# A minibinder against an Ada metal-binding domain protein

A tryptophan in a loop, with arginines and prolines for neighbours, is the most distinctive residue of this site. The target is an Ada DNA repair metal-binding domain-containing protein from Alphaproteobacteria, and the binder is a helical minibinder of 91 residues.

Target sequence: MGRALSSHFNHGPTLVTHAPLQNRVLPTGEIVSASFRGTFTGNRGILDLDAQGRLGTSRWKHKHWIICDLVHPRGRYHGPRPARGWTPLFFIDEAIALAAGHRPCAYCRPKAYRAWVKAWSRAHGGSSGHKEIDMALHSARVTRARTQIRHEAVLRDLPDYVFVLYRDQPHLVFNRSLYPFESGAYGSAVALPFDARQATVLTPHPTLAVLAAGYEPETCSIPDG

Starting binder: SEDVEEYYKLTEEFVKFMEKLIEEEENEEERKYYQSYLDKFKKLAEKNDILALFLIFAFFQQNQDIDIEEYGFSLESYKKLVELLIKYGYI

Co-folded model of the target and the binder:
Amino acid sequence: MGRALSSHFNHGPTLVTHAPLQNRVLPTGEIVSASFRGTFTGNRGILDLDAQGRLGTSRWKHKHWIICDLVHPRGRYHGPRPARGWTPLFFIDEAIALAAGHRPCAYCRPKAYRAWVKAWSRAHGGSSGHKEIDMALHSARVTRARTQIRHEAVLRDLPDYVFVLYRDQPHLVFNRSLYPFESGAYGSAVALPFDARQATVLTPHPTLAVLAAGYEPETCSIPDG
Amino acid sequence: SEDVEEYYKLTEEFVKFMEKLIEEEENEEERKYYQSYLDKFKKLAEKNDILALFLIFAFFQQNQDIDIEEYGFSLESYKKLVELLIKYGYI
Repeated sequence: MGRALSSHFNHGPTLVTHAPLQNRVLPTGEIVSASFRGTFTGNRGILDLDAQGRLGTSRWKHKHWIICDLVHPRGRYHGPRPARGWTPLFFIDEAIALAAGHRPCAYCRPKAYRAWVKAWSRAHGGSSGHKEIDMALHSARVTRARTQIRHEAVLRDLPDYVFVLYRDQPHLVFNRSLYPFESGAYGSAVALPFDARQATVLTPHPTLAVLAAGYEPETCSIPDG
Repeated sequence: SEDVEEYYKLTEEFVKFMEKLIEEEENEEERKYYQSYLDKFKKLAEKNDILALFLIFAFFQQNQDIDIEEYGFSLESYKKLVELLIKYGYI
């Protein structure tokens, strides 16, 4: 009776699994290991992961930080061949990706990119290609010490879709409320303070200006409950 | 288990996809790139390492100009790939 080894209770091979990869991006710009589900992807170049799925010291290898859809690779791609050899990063929504210093990809999200460029021109003047935009974003999002740049602004004057620190926690400014970002989701609304207090802004200053000029990023839903 | 069965289906489908892509590619530098990627993938797949699935996803994201169905990787398989990567926390 040797069928037990070849039947329902026999061992099959098992998958070798790992802890979640360090490839989730927070509104602070930090790249973390987390189980939350991304709805957008992007990259900052090749960011090698070790055997435990952890990054080394690099947090970018180029200045073209994009926001792409989780693209269904079926359709014809009409642009020049994209650069190769990069490591996918993941964002819960586009507002978080913008706060982290990314911008819409011209190739996989051409409609969003055109809206982005129009709003950029309204906010900053002139005509800009992706090269000039990416250089401006890079100067405004990270320091030479590889830390994310912050700035201060009057909280009640901020446009929708901007991320701030409020009580030491990232909050999305939306519809005259503050929504905390907690464990991969937006929490319950907090009333926007009436006074002229300043807040630390996570969203890079050039991107804040683009949001004020009317660019509308995609966000995940805030639960009604 | 069901995840292991899907893992083998996805990894076998990707090998066939890559082999067809390599066979049809006329540019020597492109063929060498694809072959090197397939070799790296096979090392993980032989160990039943779930990071092999992440390499499939990364390949498609890096090579968006390739029609994956033309080379035998179905859209149904792509959706299952994403579901598994989400389930195990890689996406």

Nothing was tested at the bench, so all structures and effects on binding are a model's predictions. Each step made substitutions in the reference, meaning the best binder up to that point.

## Binder loops and helix 4

The first step was Q64R+Y78E, and with it in place the target was predicted to be engaged far better than by the starting design. In the binder loop after helix 3, Gln64 had rested against target Tyr77. Arg64 kept that contact and also reached target Cys68, Pro73 and Cys108. On binder helix 4, Tyr78 had leaned on target Pro73, whereas Glu78 lay against Val71 and His72, hydrogen-bonded to the His72 backbone and formed a salt bridge with Arg74.

An acid plausibly suited this arginine-bearing target loop, but the step could not divide the credit between the substitutions. The pair became the reference.

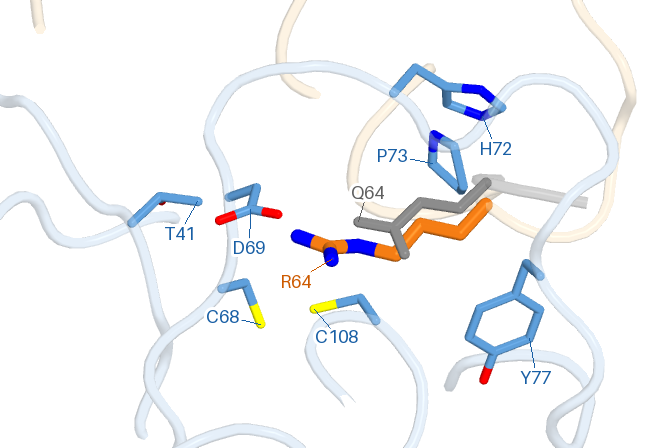
Q64R beside target Cys68, Pro73, Tyr77 and Cys108, with the old side chain in gray, the new one in orange and target residues in blue. In every panel, a dashed line is a polar contact in that particular model; the text counts only contacts that most of the models share.

D49P+I66V was computed to be strongly unfavorable for binding. Binder loop residue Asp49 had touched target Val16 and hydrogen-bonded to His18, while Ile66, in the next binder loop, had made a backbone hydrogen bond to target His72. The variant could not be placed reliably, so its contacts were unknown. Proline lacks aspartate's hydrogen-bonding group and restricts the backbone, which made it a suspect, though valine may have contributed.

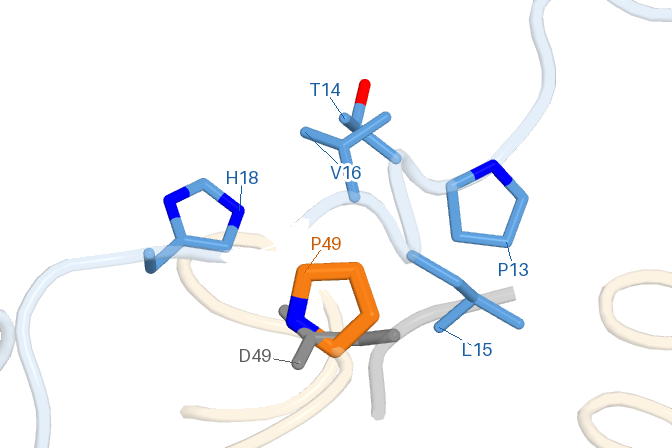
D49P with target Leu15, Val16 and His18.

Under the S74W variant, interaction with the target was expected to be heavily disfavored. Ser74, in the binder loop before helix 4, had formed a backbone hydrogen bond with target Arg74, and no dependable bound arrangement emerged with tryptophan. Since tryptophan offers the same backbone groups, the likely trouble was its bulk or a change in loop shape.

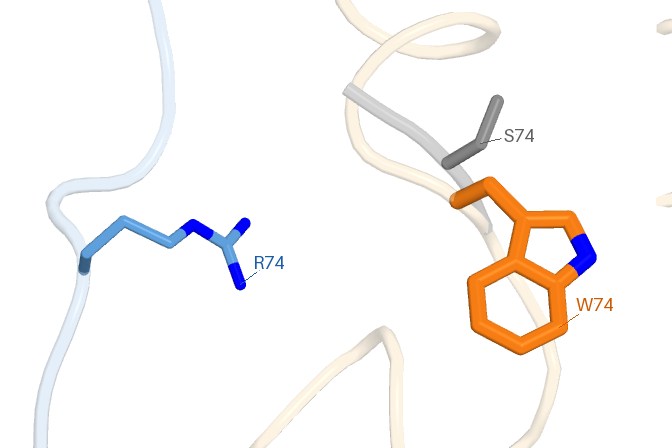
S74W next to target Arg74.

## Helix 3, the following loop and the C-terminal region

Grafting Q61K onto the reference improved its modelled grip on the target. Gln61 on binder helix 3 had touched target Trp86 and hydrogen-bonded to the Leu70 backbone. Lys61 retained both interactions, added packing with target Thr41 and Leu70, and bonded to the Asp69 backbone. Its own backbone also bonded to Trp86.

Lysine probably fitted because its hydrocarbon stem can lie along nonpolar groups while its amine reaches backbone carbonyls. Despite losses elsewhere, including binder Phe60's packing with target His72, Q61K was carried forward.

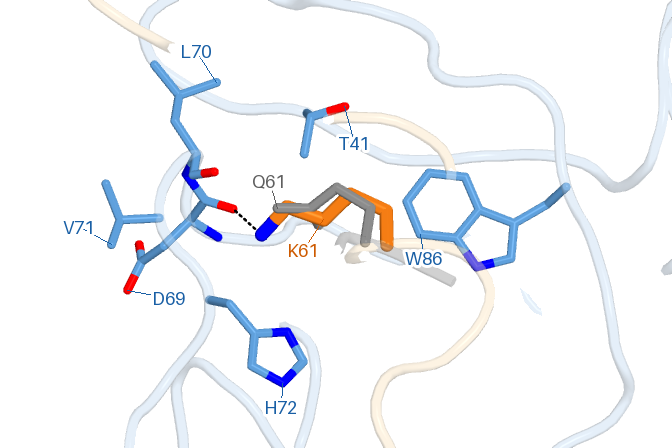
Q61K among target Thr41, Asp69, Leu70 and Trp86.

The predicted outcome of E78Y+I91Y was a greatly destabilized complex, with no trustworthy geometry to inspect. Restoring binder Tyr78 removed the charge that had paired with target Arg74. The binder's terminal Ile91 had nestled against target Gly38, Leu70 and Phe90, with its backbone bonded to Arg24. A larger, more polar tyrosine may have fitted that patch badly, but either substitution could have been responsible.

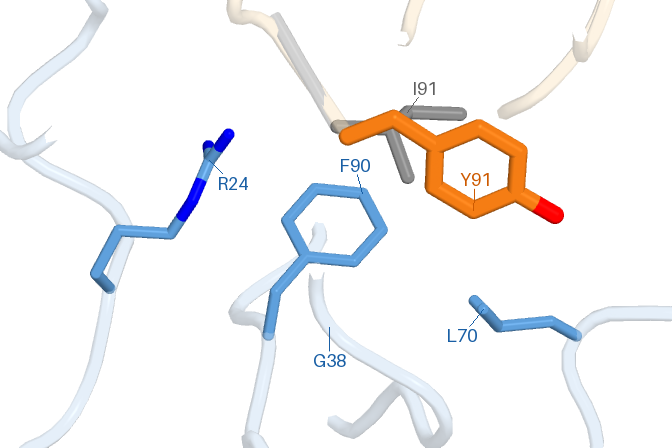
I91Y with target Arg24, Gly38, Leu70 and Phe90.

When L51G+E78K was made, predicted binding was much poorer. Leu51 on binder helix 3 had lain against target His18, while glycine held no lasting contact and may also have weakened the helix. Binder Lys78 only grazed target His72, giving up glutamate's hydrogen bond and its salt bridge to Arg74, which a positive side chain would tend to repel. Backbone hydrogen bonds from binder Lys61 to target Trp86, and from binder Arg64 and Ile66 to target His72, disappeared too.

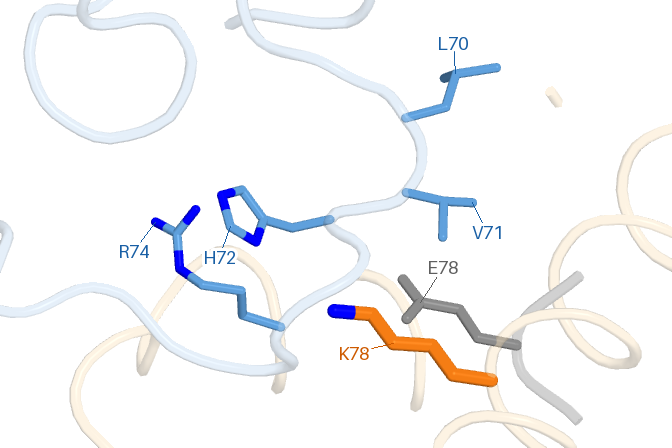
E78K near target Val71, His72 and Arg74.

With R64D in place, the model had the target engaged less well than by the reference. Binder Arg64 had by now settled against target Pro82 and Tyr107, with backbone hydrogen bonds to His72 and Tyr107. Asp64 preserved only the Tyr107 interactions, and neighbouring binder Asp65 lost touch with target Tyr77. This single substitution suggested that arginine's reach mattered, although length and charge had changed together.

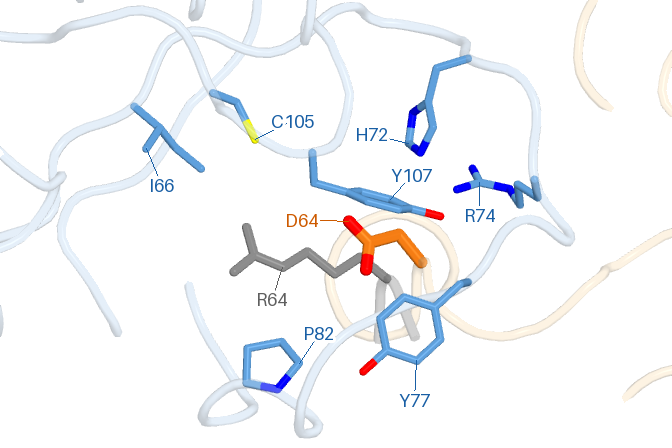
R64D with target His72, Tyr77, Pro82 and Tyr107.

R64N+E78K came out as highly unfavorable for predicted binding, and the binder's position was too uncertain to assign contacts. Asparagine presumably could not span target Pro82 and Tyr107 as binder Arg64 had, while Lys78 again took away the acidic partner of target Arg74. The reference remained Q61K+Q64R+Y78E.

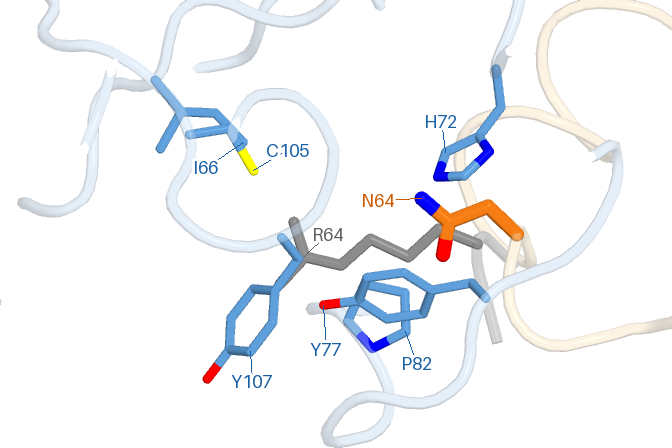
R64N beside target His72, Pro82 and Tyr107.

Under F60L+L81A, the computed interaction was favored. On binder helix 3, Phe60 had made a backbone hydrogen bond to target His72, and Leu60 made one to Arg74 instead. Neither leucine nor alanine at position 81 of binder helix 4 touched the target consistently. Binder Lys61 gained a hydrogen bond to target His72 while losing its Leu70 bond and Thr41 contact. Binder Gln62 added packing with target Arg84 and a bond to the Gly85 backbone.

The smaller side chains may have let the helices settle differently, an indirect effect that could not be assigned to either alone. Both joined the reference.

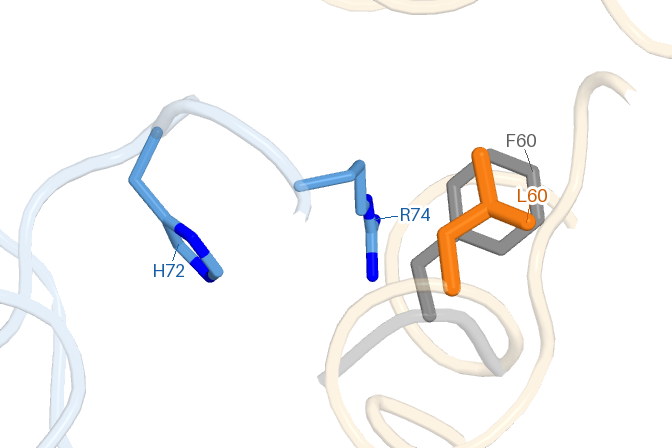
F60L with target His72 and Arg74.

## Nonpolar patches and the target's tryptophan loop

Grafting F54L onto this reference loosened its predicted grip. Phe54 on binder helix 3 had spanned target Leu21, Pro88 and Phe90, but leucine reached only Phe90. Binder Ala58 picked up target Pro88, and binder Lys61 regained target Leu70, while binder Leu60 lost its bond to target Arg74. The broad aromatic ring apparently covered this patch better than a smaller hydrophobic group could.

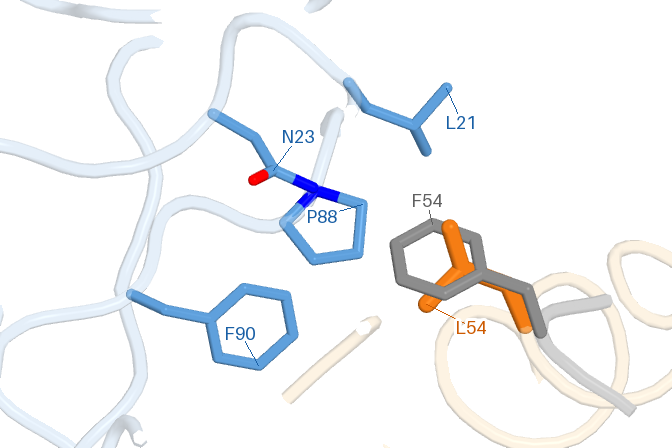
F54L among target Leu21, Asn23, Pro88 and Phe90.

For E5M+Y7P, the modelled outcome was a severely destabilized complex. On binder helix 1, Glu5 had had no persistent target partner, whereas Tyr7 had rested on target Leu15. No reliable placement was found for the variant. Proline seemed the likelier cause, since it removes both the ring and a backbone NH used in helices, but it was not tried alone.

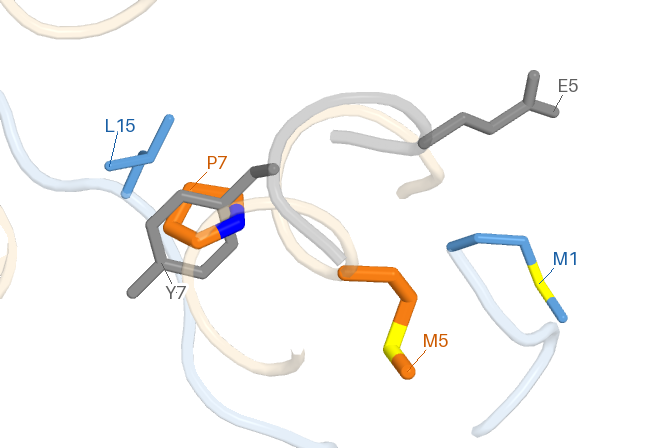
E5M+Y7P with target Met1 and Leu15.

Once K61Q+Q62N was made, binding was expected to be poorer. Binder Gln61 hydrogen-bonded to target His72 and the Leu70 backbone, but lacked lysine's contacts with Asp69 and Trp86. The shorter binder Asn62 kept the bonds to the target Gly85 and Trp86 backbones, yet no longer lay against Arg84. The result agreed with the earlier preference for Lys61 and left the separate cost of Q62N unknown.

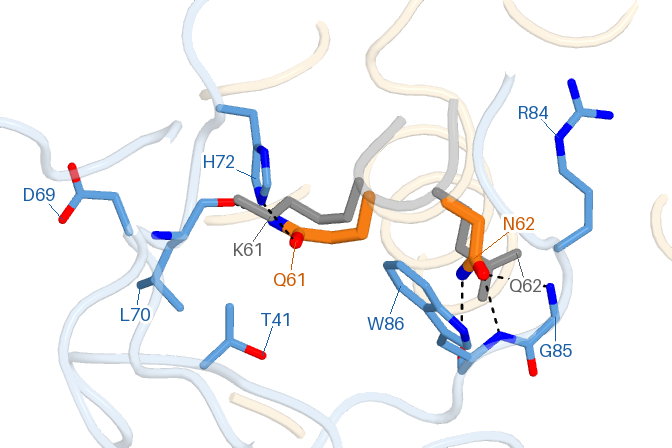
K61Q+Q62N with target Asp69, His72, Arg84, Gly85 and Trp86.

## The edges of the interface

With Y34I+I68L in place, predicted engagement was far worse. Tyr34 on binder helix 2 had only brushed target Arg84, and isoleucine found no regular partner. Binder loop residue Ile68 had skimmed target Arg74, whereas Leu68 sat against Gly75. These marginal contacts did not explain so large a loss. Altered packing within the binder was one possibility, as its Leu60, Lys61 and Gln62 lost interactions with target Arg74, His72 and Arg84, respectively.

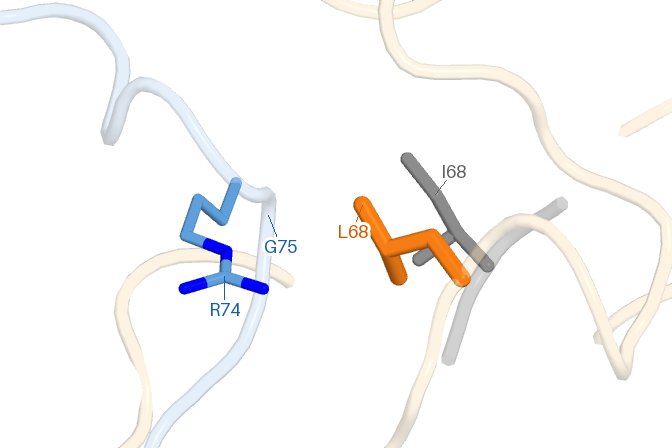
I68L beside target Arg74 and Gly75.

V4I was about neutral for computed binding. Val4 on binder helix 1 had touched target Pro13, Thr14 and Leu15, and isoleucine retained Pro13 and Leu15. This edge seemed to accept either branched hydrophobic residue, and the reference kept valine.

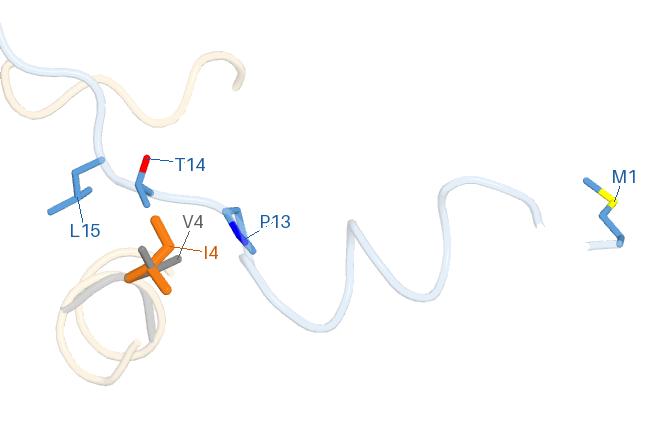
V4I with target Pro13, Thr14 and Leu15.

Under I68M+L75Q, the modelled interaction was disfavored. Binder Met68 lay against target His72, replacing isoleucine's faint contact with Arg74. On binder helix 4, Gln75 kept leucine's packing with target Arg74, and added a Val71 contact and a hydrogen bond to the His72 backbone. However, binder Leu60 lost its bond to target Arg74, and binder Gln62 left target Arg84. The local gains may have come at the expense of how helix 3 was seated.

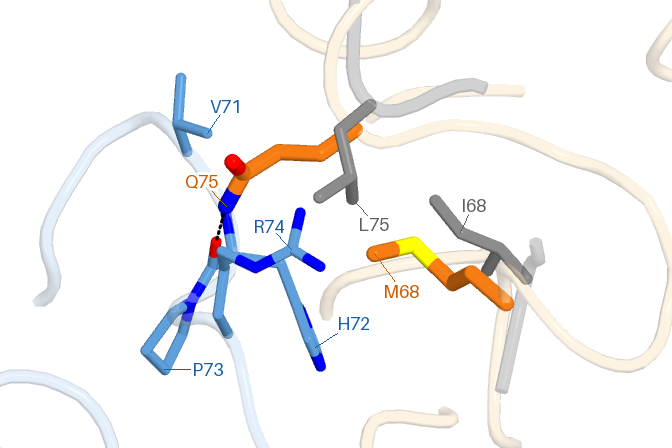
I68M+L75Q along target Val71, His72, Pro73 and Arg74.

## What this target wants from a binder

The best design overall was F60L+Q61K+Q64R+Y78E+L81A. It was predicted to bind far better than the start, and its interface was modelled with confidence.

Final binder: SEDVEEYYKLTEEFVKFMEKLIEEEENEEERKYYQSYLDKFKKLAEKNDILALFLIFAFLKQNRDIDIEEYGFSLESEKKAVELLIKYGYI

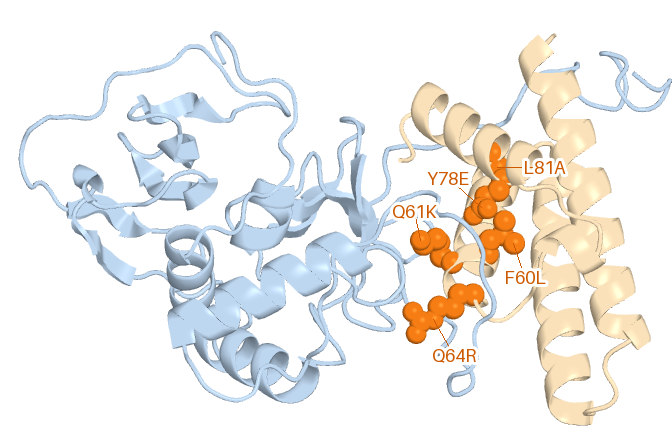
The whole final complex, with the target in pale blue, the binder in pale orange and side chains that differ from the start as orange spheres.

The predictions favored an aromatic ring at binder position 54 over target Leu21, Pro88 and Phe90, lysine at 61 between target Trp86 and the Asp69 backbone, and a long arginine at 64 against target Pro82 and Tyr107. Single substitutions supported each choice. Evidence from pairs pointed to an acid at binder position 78 facing target Arg74, glutamine at 62 along the tryptophan loop, and the smaller Leu60 and Ala81 together.

The best model also retained binder Tyr7 on target Leu15, binder Asp49 and Leu51 at target His18, and binder Phe57 and Ile91 against target Leu70 and Phe90. Binder position 4 accepted valine or isoleucine.

On the binder, the predictions argued against tryptophan at 74, leucine at 54 and aspartate at 64. With less certainty about the individual culprit, they also discouraged proline at 7 or 49, glycine at 51, tyrosine at 91, loss of the acid at 78, and the substitutions tried at 34, 68 and 75, even where these added local contacts.